# Nanobody replacements against a SnoaL-like protein

The nanobody covered a patch of its target where an acidic helix face met neighbouring strands and loops, mixing carboxylates with aromatic and aliphatic side chains. The target was a SnoaL-like domain-containing protein from Alphaproteobacteria, possibly a single domain of it. All structures and binding changes here were computed, and none was observed experimentally.

Target sequence: MLIANELLEAFRDSFVSLDSEPLEAVTTPKSTITFTSTGETLNHREMLDWAKSGACYQLQDFVILKDSEDCIAGTHSAKGKDADGHWHAKCFFFANIRNGKIVDWYVHARPLEE

Starting nanobody: EVQLQASGGGLVQPGGSLRLSCAASGITFIKYETSWYRQAPGKQREVVATITPDGSTNYQDSVEGRFTISRDMAKNTVYLQMNSLKPEDTAVYFCNAERGRRFPLDYWGQGTQVTVSS

Folding the sequences together gives this model.
Amino acid sequence: MLIANELLEAFRDSFVSLDSEPLEAVTTPKSTITFTSTGETLNHREMLDWAKSGACYQLQDFVILKDSEDCIAGTHSAKGKDADGHWHAKCFFFANIRNGKIVDWYVHARPLEE
Amino acid sequence: EVQLQASGGGLVQPGGSLRLSCAASGITFIKYETSWYRQAPGKQREVVATITPDGSTNYQDSVEGRFTISRDMAKNTVYLQMNSLKPEDTAVYFCNAERGRRFPLDYWGQGTQVTVSS
């Protein structure tokens, strides 16, 4: 069974719609996201609140490199905004999966030039 | 859910002292810029003191030298030590935790009343 698409769609849907419910459905109370590019980690509650915030409003161009019951990995692009304006990044991700849910998500975000 | 619980307010005479506490659940203060704000009746909420994740502090001019913000990471609690209190310090005090510019996570505690009687 291919699970990466379902998990990635839930992830994208939460950020695009500012609705944490799709993301919550595919994560656990102990799930985390870690940005290896900055060293920052968000716990589950912070991740859900971040998805609703509008700070990252676009996730596109997914390329799936690994799709298994234990893990998924690939690349995507992202767009968002902060106090300095809009940002755009190309991201590599890896996530461990347990019981069909994202346990920890690792992302390395490389800024793209305008 | 994330909760910030502010406490320690009360009635005090001019020149007195109070220590406000803000305990957090659902987040860890060390990762946040934390601030105390105050709001007097009919006035806009204003920042009083801030401590950044690296431990740097900043104070409103009117309270510098009298107020001290600090953290106890074992208790996940932020404090505001208020000395030499003046009637002008009378307000509801709020704690706030803000993550960073890429993660606009912004959490507020309930207010605690500080009254300095003349």
């Amino acid at each position: 069974m291919l699970i990466a698409n379902e998990l990635l769609e839930a992830f994208r849907d939460s950020f695009v719609s500012l609705d944490s419910e799709p993301l919550e459905a595919v994560t656990t109370p102990k799930s985390t996201i870690t940005f290896t590019s900055t060293g920052e980690t968000l716990n589950h509650r912070e991740m859900l609140d971040w998805a609703k915030s509008g700070a990252c409003y676009q996730l596109q161009d997914f390329v799936i490199l690994k799709d298994s019951e234990d893990c998924i990995a690939g690349t995507h692009s992202a767009k968002g905004k902060d106090a300095d304006g809009h940002w755009h990044a190309k991201c590599f991700f890896f996530a461990n999966i347990r019981n069909g849910k994202i346990v920890d998500w690792y992302v390395h975000a490389r800024p793209l030039e305008e | 859910e994330v909760q910030l619980q502010a406490s320690g307010g009360g009635l005090v005479q001019p020149g007195g002292s109070l220590r406000l506490s803000c305990a957090a659940s659902g987040i860890t203060f060390i990762k946040y810029e934390t601030s105390w704000y105050r709001q007097a009746p009919g006035k806009q909420r204003e920042v009083v003191a801030t401590i950044t994740p690296d431990g740097s502090t900043n104070y409103q001019d009117s309270v510098e030298g009298r107020f001290t913000i600090s953290r106890d990471m074992a208790k996940n609690t932020v404090y505001l030590q208020m000395n030499s209190l003046k009637p002008e310090d009378t307000a509801v005090y709020f704690c706030n935790a803000e993550r960073g510019r890429r993660f606009p996570l912004d959490y507020w505690g309930q207010g605690t009343q500080v009254t300095v009687s003349s």

Numbering runs sequentially along each chain, without an antibody numbering scheme. Binder positions 26 to 34 lay in CDR1, and 99 to 107 in CDR3. Each candidate was built on, and compared with, the best design so far.

## G26→S + Y32→L + R101→K + R102→K

In CDR1, G26 made a backbone hydrogen bond to target N43, and Y32 hydrogen-bonded to and lay against E46. In CDR3, R101 formed a salt bridge with target D84, while R102 rested on W87 and made a backbone hydrogen bond to W50.

Predicted affinity fell sharply, and no reliable pose emerged. The lysines preserved charge, but leucine could not supply tyrosine's hydrogen bond, one possible cause among several.

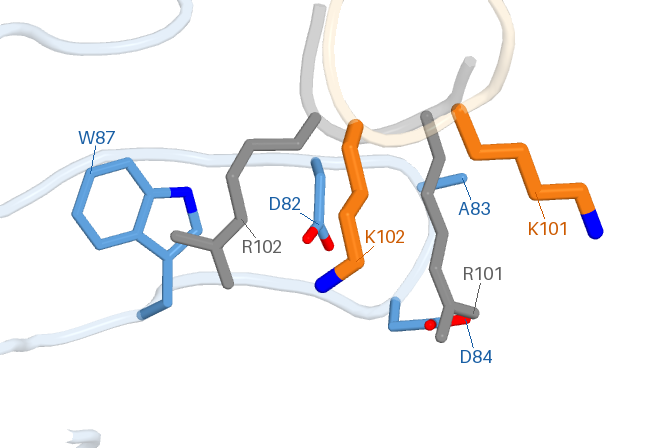
Binder R102→K and R101→K near target D82, A83, D84 and W87, with old side chains gray, new ones orange and target residues blue. Throughout, dashed lines are the polar contacts of just the one model drawn; only those that persist from model to model count as bonds in the text.

## G26→T + Y107→K

The binder's G26 bonded to target N43, and Y107 lay against D49 and hydrogen-bonded to it.

This candidate was expected to be a much weaker binder and could not be placed with confidence. A positive charge near D49 may not have made up for the ring, or branched threonine may have strained the CDR1 backbone.

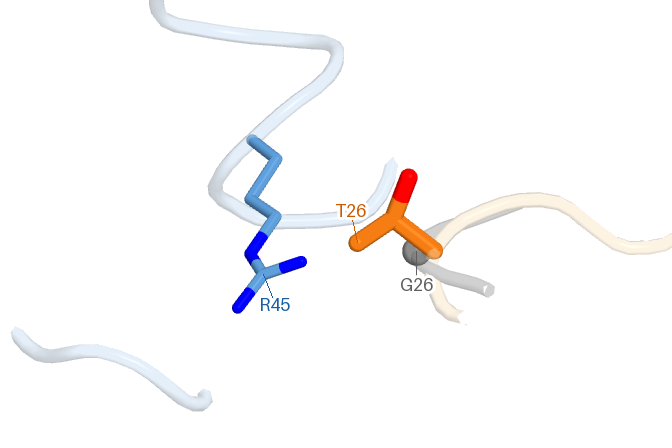
Binder G26→T near target R45, laid onto the earlier design's pose.

## F103→R + Y107→E

Binder F103 nestled among target F35, E40, L42 and W50, while Y107 engaged D49.

The pair came out far behind in the prediction, with its placement uncertain. Arginine would bring charge into a largely hydrophobic site, and glutamate would probably repel D49.

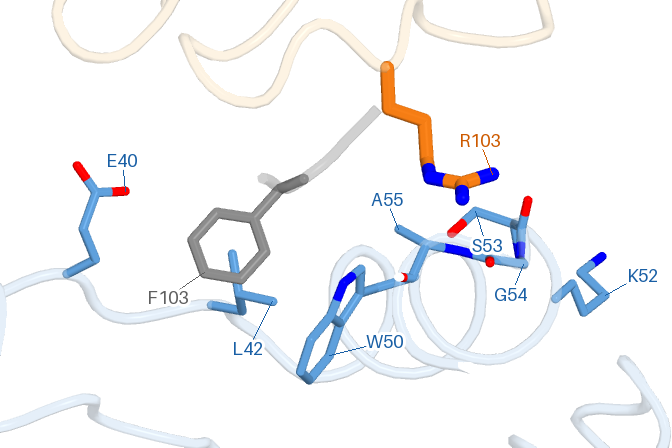
Binder F103→R near target E40, L42, W50 and S53, laid onto the earlier design's pose.

## G26→W + F103→L + P104→W + Y107→I

Binder P104 sat against target S53 and A55, next to F103 in its hydrophobic site. G26 and Y107 bonded to target N43 and D49, respectively.

Predicted affinity dropped steeply, and no binding mode was dependable. Bulky tryptophans at small positions and the loss of both original rings were all plausible causes.

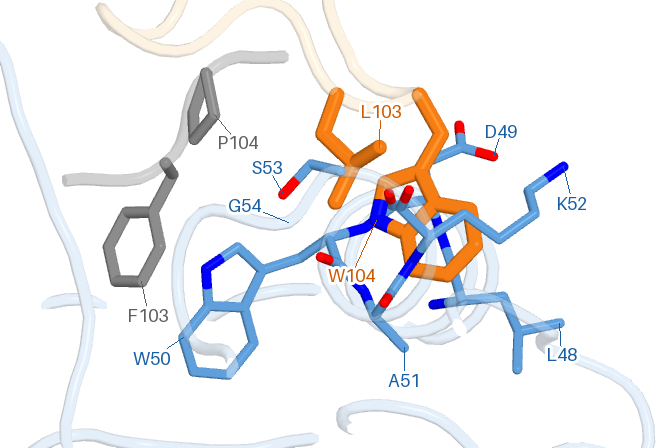
Binder F103→L and P104→W near target D49, W50 and S53, laid onto the earlier design's pose.

## I27→T + R101→Q + L105→V + Y107→L

Binder I27 touched target E46, and L105 lay along E46, D49 and W50. R101 paired with target D84, and Y107 with D49.

A far weaker binder was predicted, without a trustworthy pose. The smaller side chains at 27, 105 and 107 may have left the target helix poorly covered.

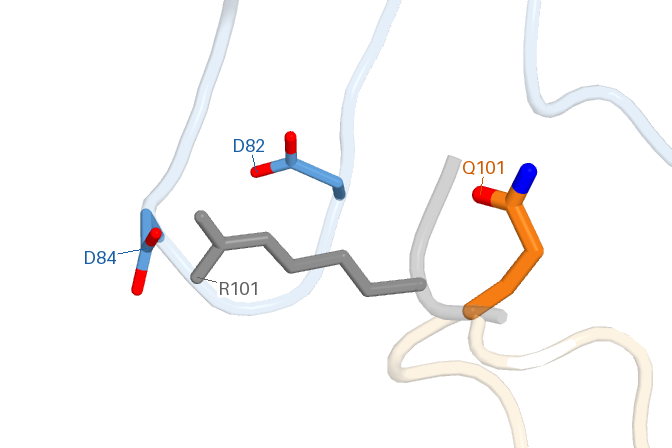
Binder R101→Q near target D82 and D84.

## T28→L + R101→G

Binder T28 had no steady contact, whereas R101 held the salt bridge to target D84.

Predicted affinity rose, and both replacements were carried forward. L28 made no lasting contact, G101 only grazed target D82, and binder P104 lost its contact with S53. The D84 bridge thus appeared dispensable, although the contacts did not explain the gain.

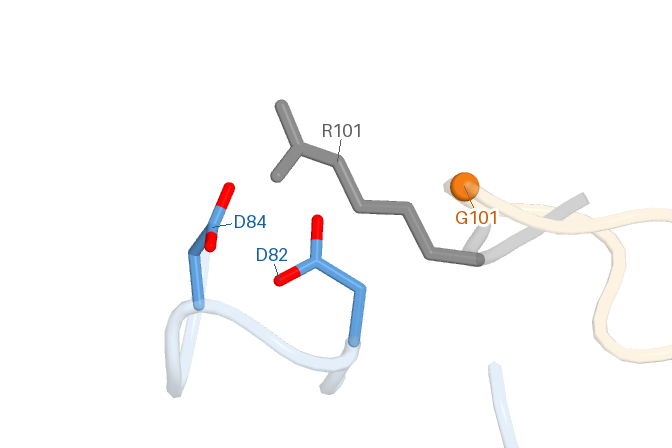
Binder R101→G near target D82 and D84.

## I30→E + P104→N

Binder I30 had no consistent partner, and P104 now rested only on target A55.

This candidate came out ahead in the prediction and became the best design so far. E30 stayed out of steady contact and N104 merely brushed target S53 and A55, but binder F103 gained a backbone hydrogen bond to S53. Removing proline may have let the loop adjust, though E30 could also have contributed.

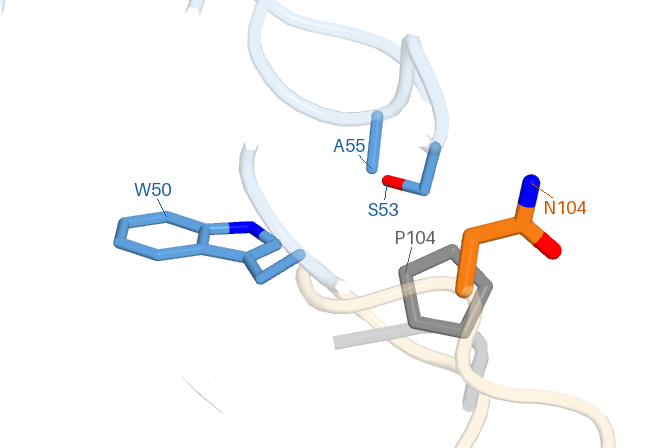
Binder P104→N near target W50, S53 and A55.

## K31→F + L105→F

Binder K31, initially hydrogen-bonded to the backbone of target T41, by now scarcely reached it. L105 still lay along target E46, D49 and W50.

Predicted affinity fell a long way, and the pose became uncertain. A rigid ring may have fitted the helix face less well than leucine, though F31 could have shared the blame.

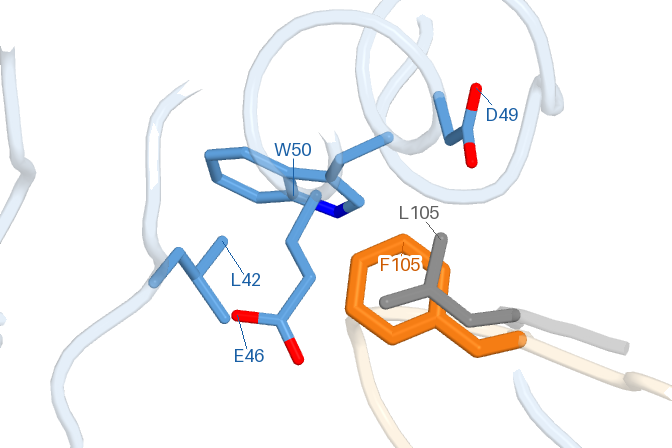
Binder L105→F near target L42, E46, D49 and W50.

## Y32→H + F103→V

Binder Y32 hydrogen-bonded to target E46, and F103 filled the site beside W50.

The prediction put this candidate well behind and gave no convincing placement. Histidine may have been too short to reach E46, and valine too small to fill the site.

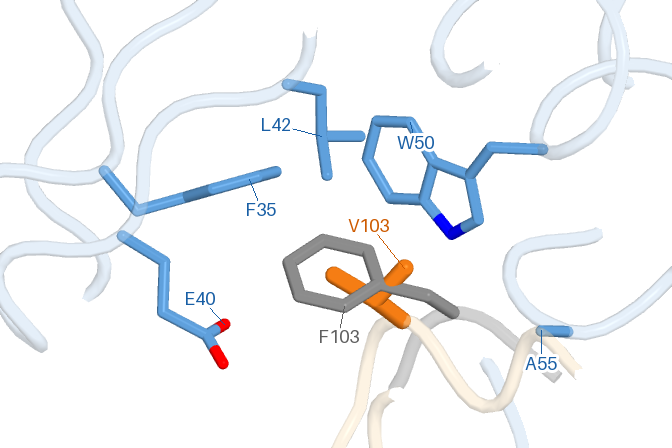
Binder F103→V near target F35, E40, L42, W50 and A55.

## I27→L + G101→R + F103→I + L105→Y

Binder I27 touched target E46, G101 skimmed K81 and D82, and F103 and L105 both leaned on W50.

The candidate was expected to bind far more weakly, and no firm pose was found. Arginine at 101 had supported a pose in the starting design, so the reshaped hydrophobic side chains seemed likelier causes.

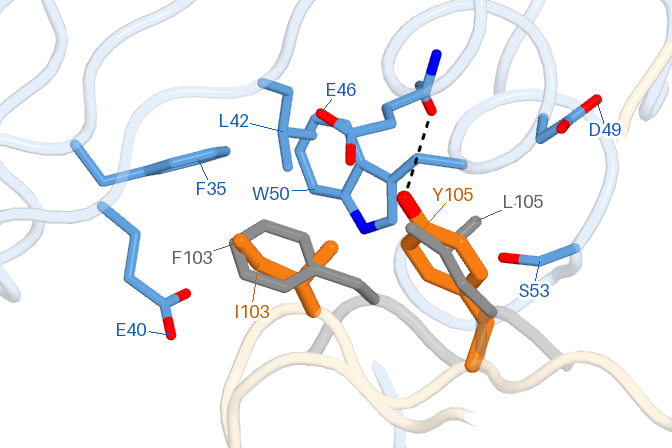
Binder F103→I and L105→Y near target F35, L42, E46, D49 and W50.

## K31→G + F103→Y + L105→M + Y107→F

Binder K31 lightly touched target T41, while F103, L105 and Y107 covered the surface around W50 and D49.

Although the CDR3 replacements were conservative, predicted affinity fell heavily and the placement was unreliable. Tyrosine added a hydroxyl to a hydrophobic site, and phenylalanine removed the one that could bond to D49. Neither effect was isolated.

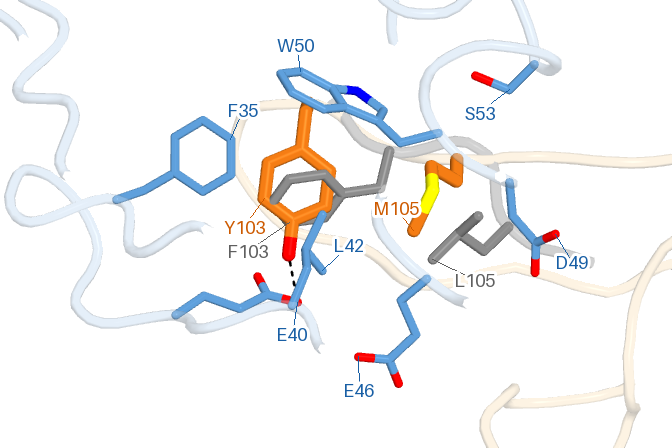
Binder F103→Y and L105→M near target F35, L42, E46, D49 and W50.

## Y32→N + F103→W

Binder Y32 bonded to target E46. F103 contacted target F35, E40, L42 and W50, with its backbone bonded to S53.

This pair finished far behind in the prediction, though it retained a pose. W103 kept phenylalanine's contacts and added a hydrogen bond to target E40, and binder N104 gained one to the backbone of S53. N32 lost steady contact, suggesting that the missing E46 bond was costly, although tryptophan may also have carried a penalty.

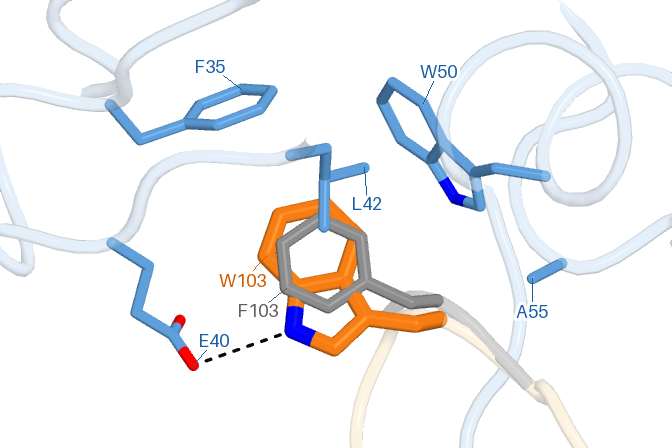
Binder F103→W near target F35, E40, L42, W50 and A55.

## K31→N + R102→W

Binder K31 was in marginal contact with target T41. R102 lay on target W87 and bonded through its backbone to W50.

Predicted affinity was essentially unchanged, and neither replacement was kept. N31 had no steady partner. W102 preserved the W50 bond and spread across target W87, A89, A109 and P111, so broader contact brought no evident net benefit.

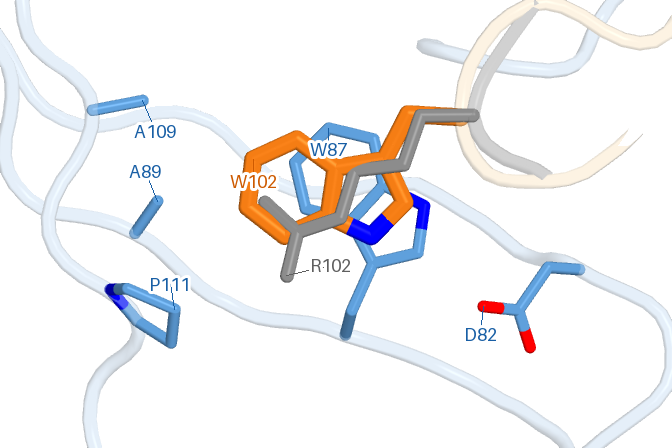
Binder R102→W near target D82, W87, A89, A109 and P111.

## F29→L + K31→N + T34→V + G101→P

Binder F29 and T34 had no steady contacts, K31 grazed target T41, and G101 brushed K81 and D82.

This candidate was expected to be a stronger binder, and all four replacements were carried forward. P101 settled against target D82, while L29, N31 and V34 made no lasting contact. Elsewhere, binder Y32 packed against target E46 again, R99 came to rest on L42, and N104 hydrogen-bonded to the backbone of S53. Proline may have steadied CDR3, but its effect could not be separated from the CDR1 changes.

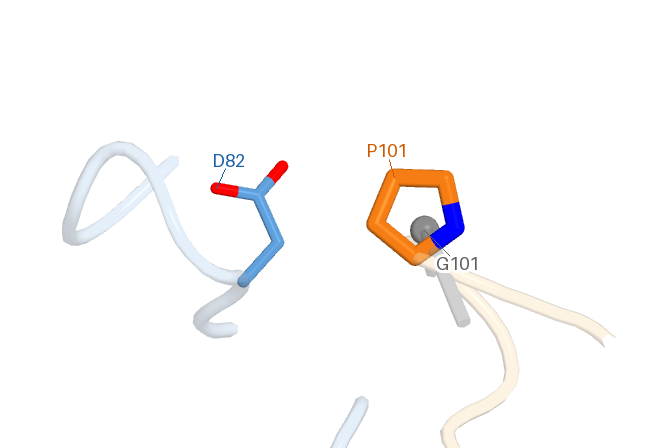
Binder G101→P near target D82.

## L28→T + R99→G

Binder L28 had no steady partner. R99 formed salt bridges with target E40 and E46, hydrogen-bonded to the backbone of T41 and lay on L42.

Predicted affinity fell markedly. Neither T28 nor G99 held a contact, and binder P101 slipped off target D82. Losing arginine's network was the likeliest cause, although the return to T28 may have contributed.

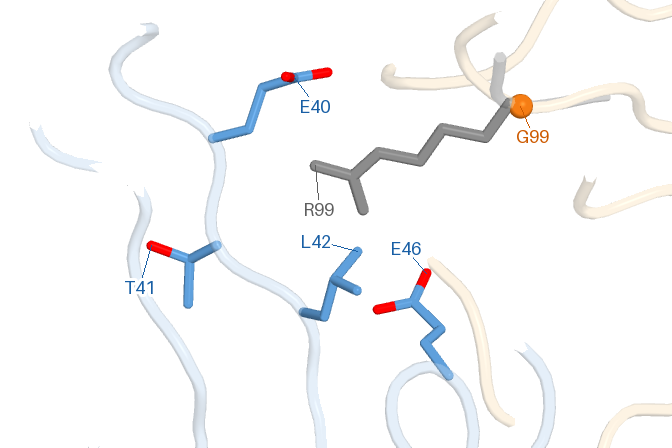
Binder R99→G near target E40, T41, L42 and E46.

## R99→I + R102→Y + F103→Y + Y107→I

Binder R99 bridged target E40 and E46, and R102 now paired with D82 as well as contacting W50 and W87. F103 occupied the hydrophobic site, and Y107 bonded to target D49.

The prediction left this candidate far behind, with no credible pose. Stripping positive charge and hydrogen-bond donors from a loop facing an acidic surface probably hurt.

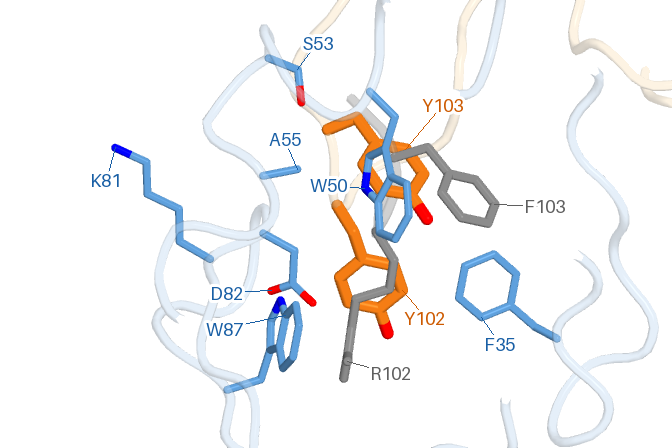
Binder F103→Y and R102→Y near target F35, W50, D82 and W87, laid onto the earlier design's pose.

## Y32→P + N104→I

Binder Y32 lay against and bonded to target E46, and N104 bonded to the backbone of S53.

A much weaker binder was expected, and its position was unresolved. Neither new side chain could form hydrogen bonds, and proline may also have distorted CDR1.

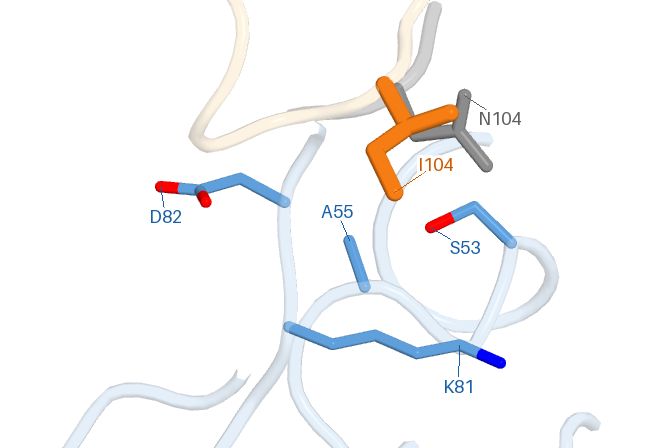
Binder N104→I near target S53, A55, K81 and D82.

## The final design and what the predictions favor

The best design overall carried T28→L + F29→L + I30→E + K31→N + T34→V + R101→P + P104→N. It came out far ahead of the start in the prediction, with a moderately confident interface that also included framework V2 against target R45.

Final nanobody: EVQLQASGGGLVQPGGSLRLSCAASGILLENYEVSWYRQAPGKQREVVATITPDGSTNYQDSVEGRFTISRDMAKNTVYLQMNSLKPEDTAVYFCNAERGPRFNLDYWGQGTQVTVSS

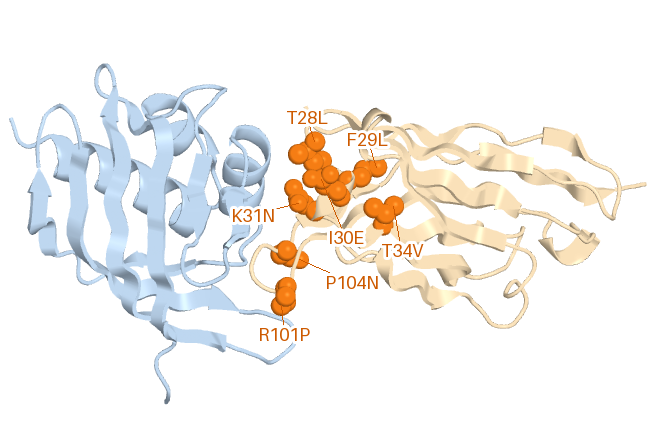
The final complex, with the target pale blue, the binder pale orange and side chains that differ from the start as orange spheres.

The predictions favored a hydrophobic core flanked by partners for the target's carboxylates. Binder F103 supplied a ring for target F35, L42 and W50, and L105 a medium aliphatic side chain along the helix. R99 reached target E40 and E46, Y32 bonded to E46, and Y107 to D49. At the edge, binder G26 and I27 met target N43 and E46. Every candidate that altered any of these positions fell far behind in the prediction, though always with several replacements at once.

There was more freedom at binder positions 28 to 31 and 34, which ended without steady contacts. The favored CDR3 had proline at 101 against target D82, a large side chain at 102 over W87 (arginine, or perhaps tryptophan), and asparagine at 104 beside S53. The predictions argued against charging or shrinking 103, resizing 105, removing the arginine at 99 or the tyrosines at 32 and 107, and placing acidic side chains opposite this already acidic helix.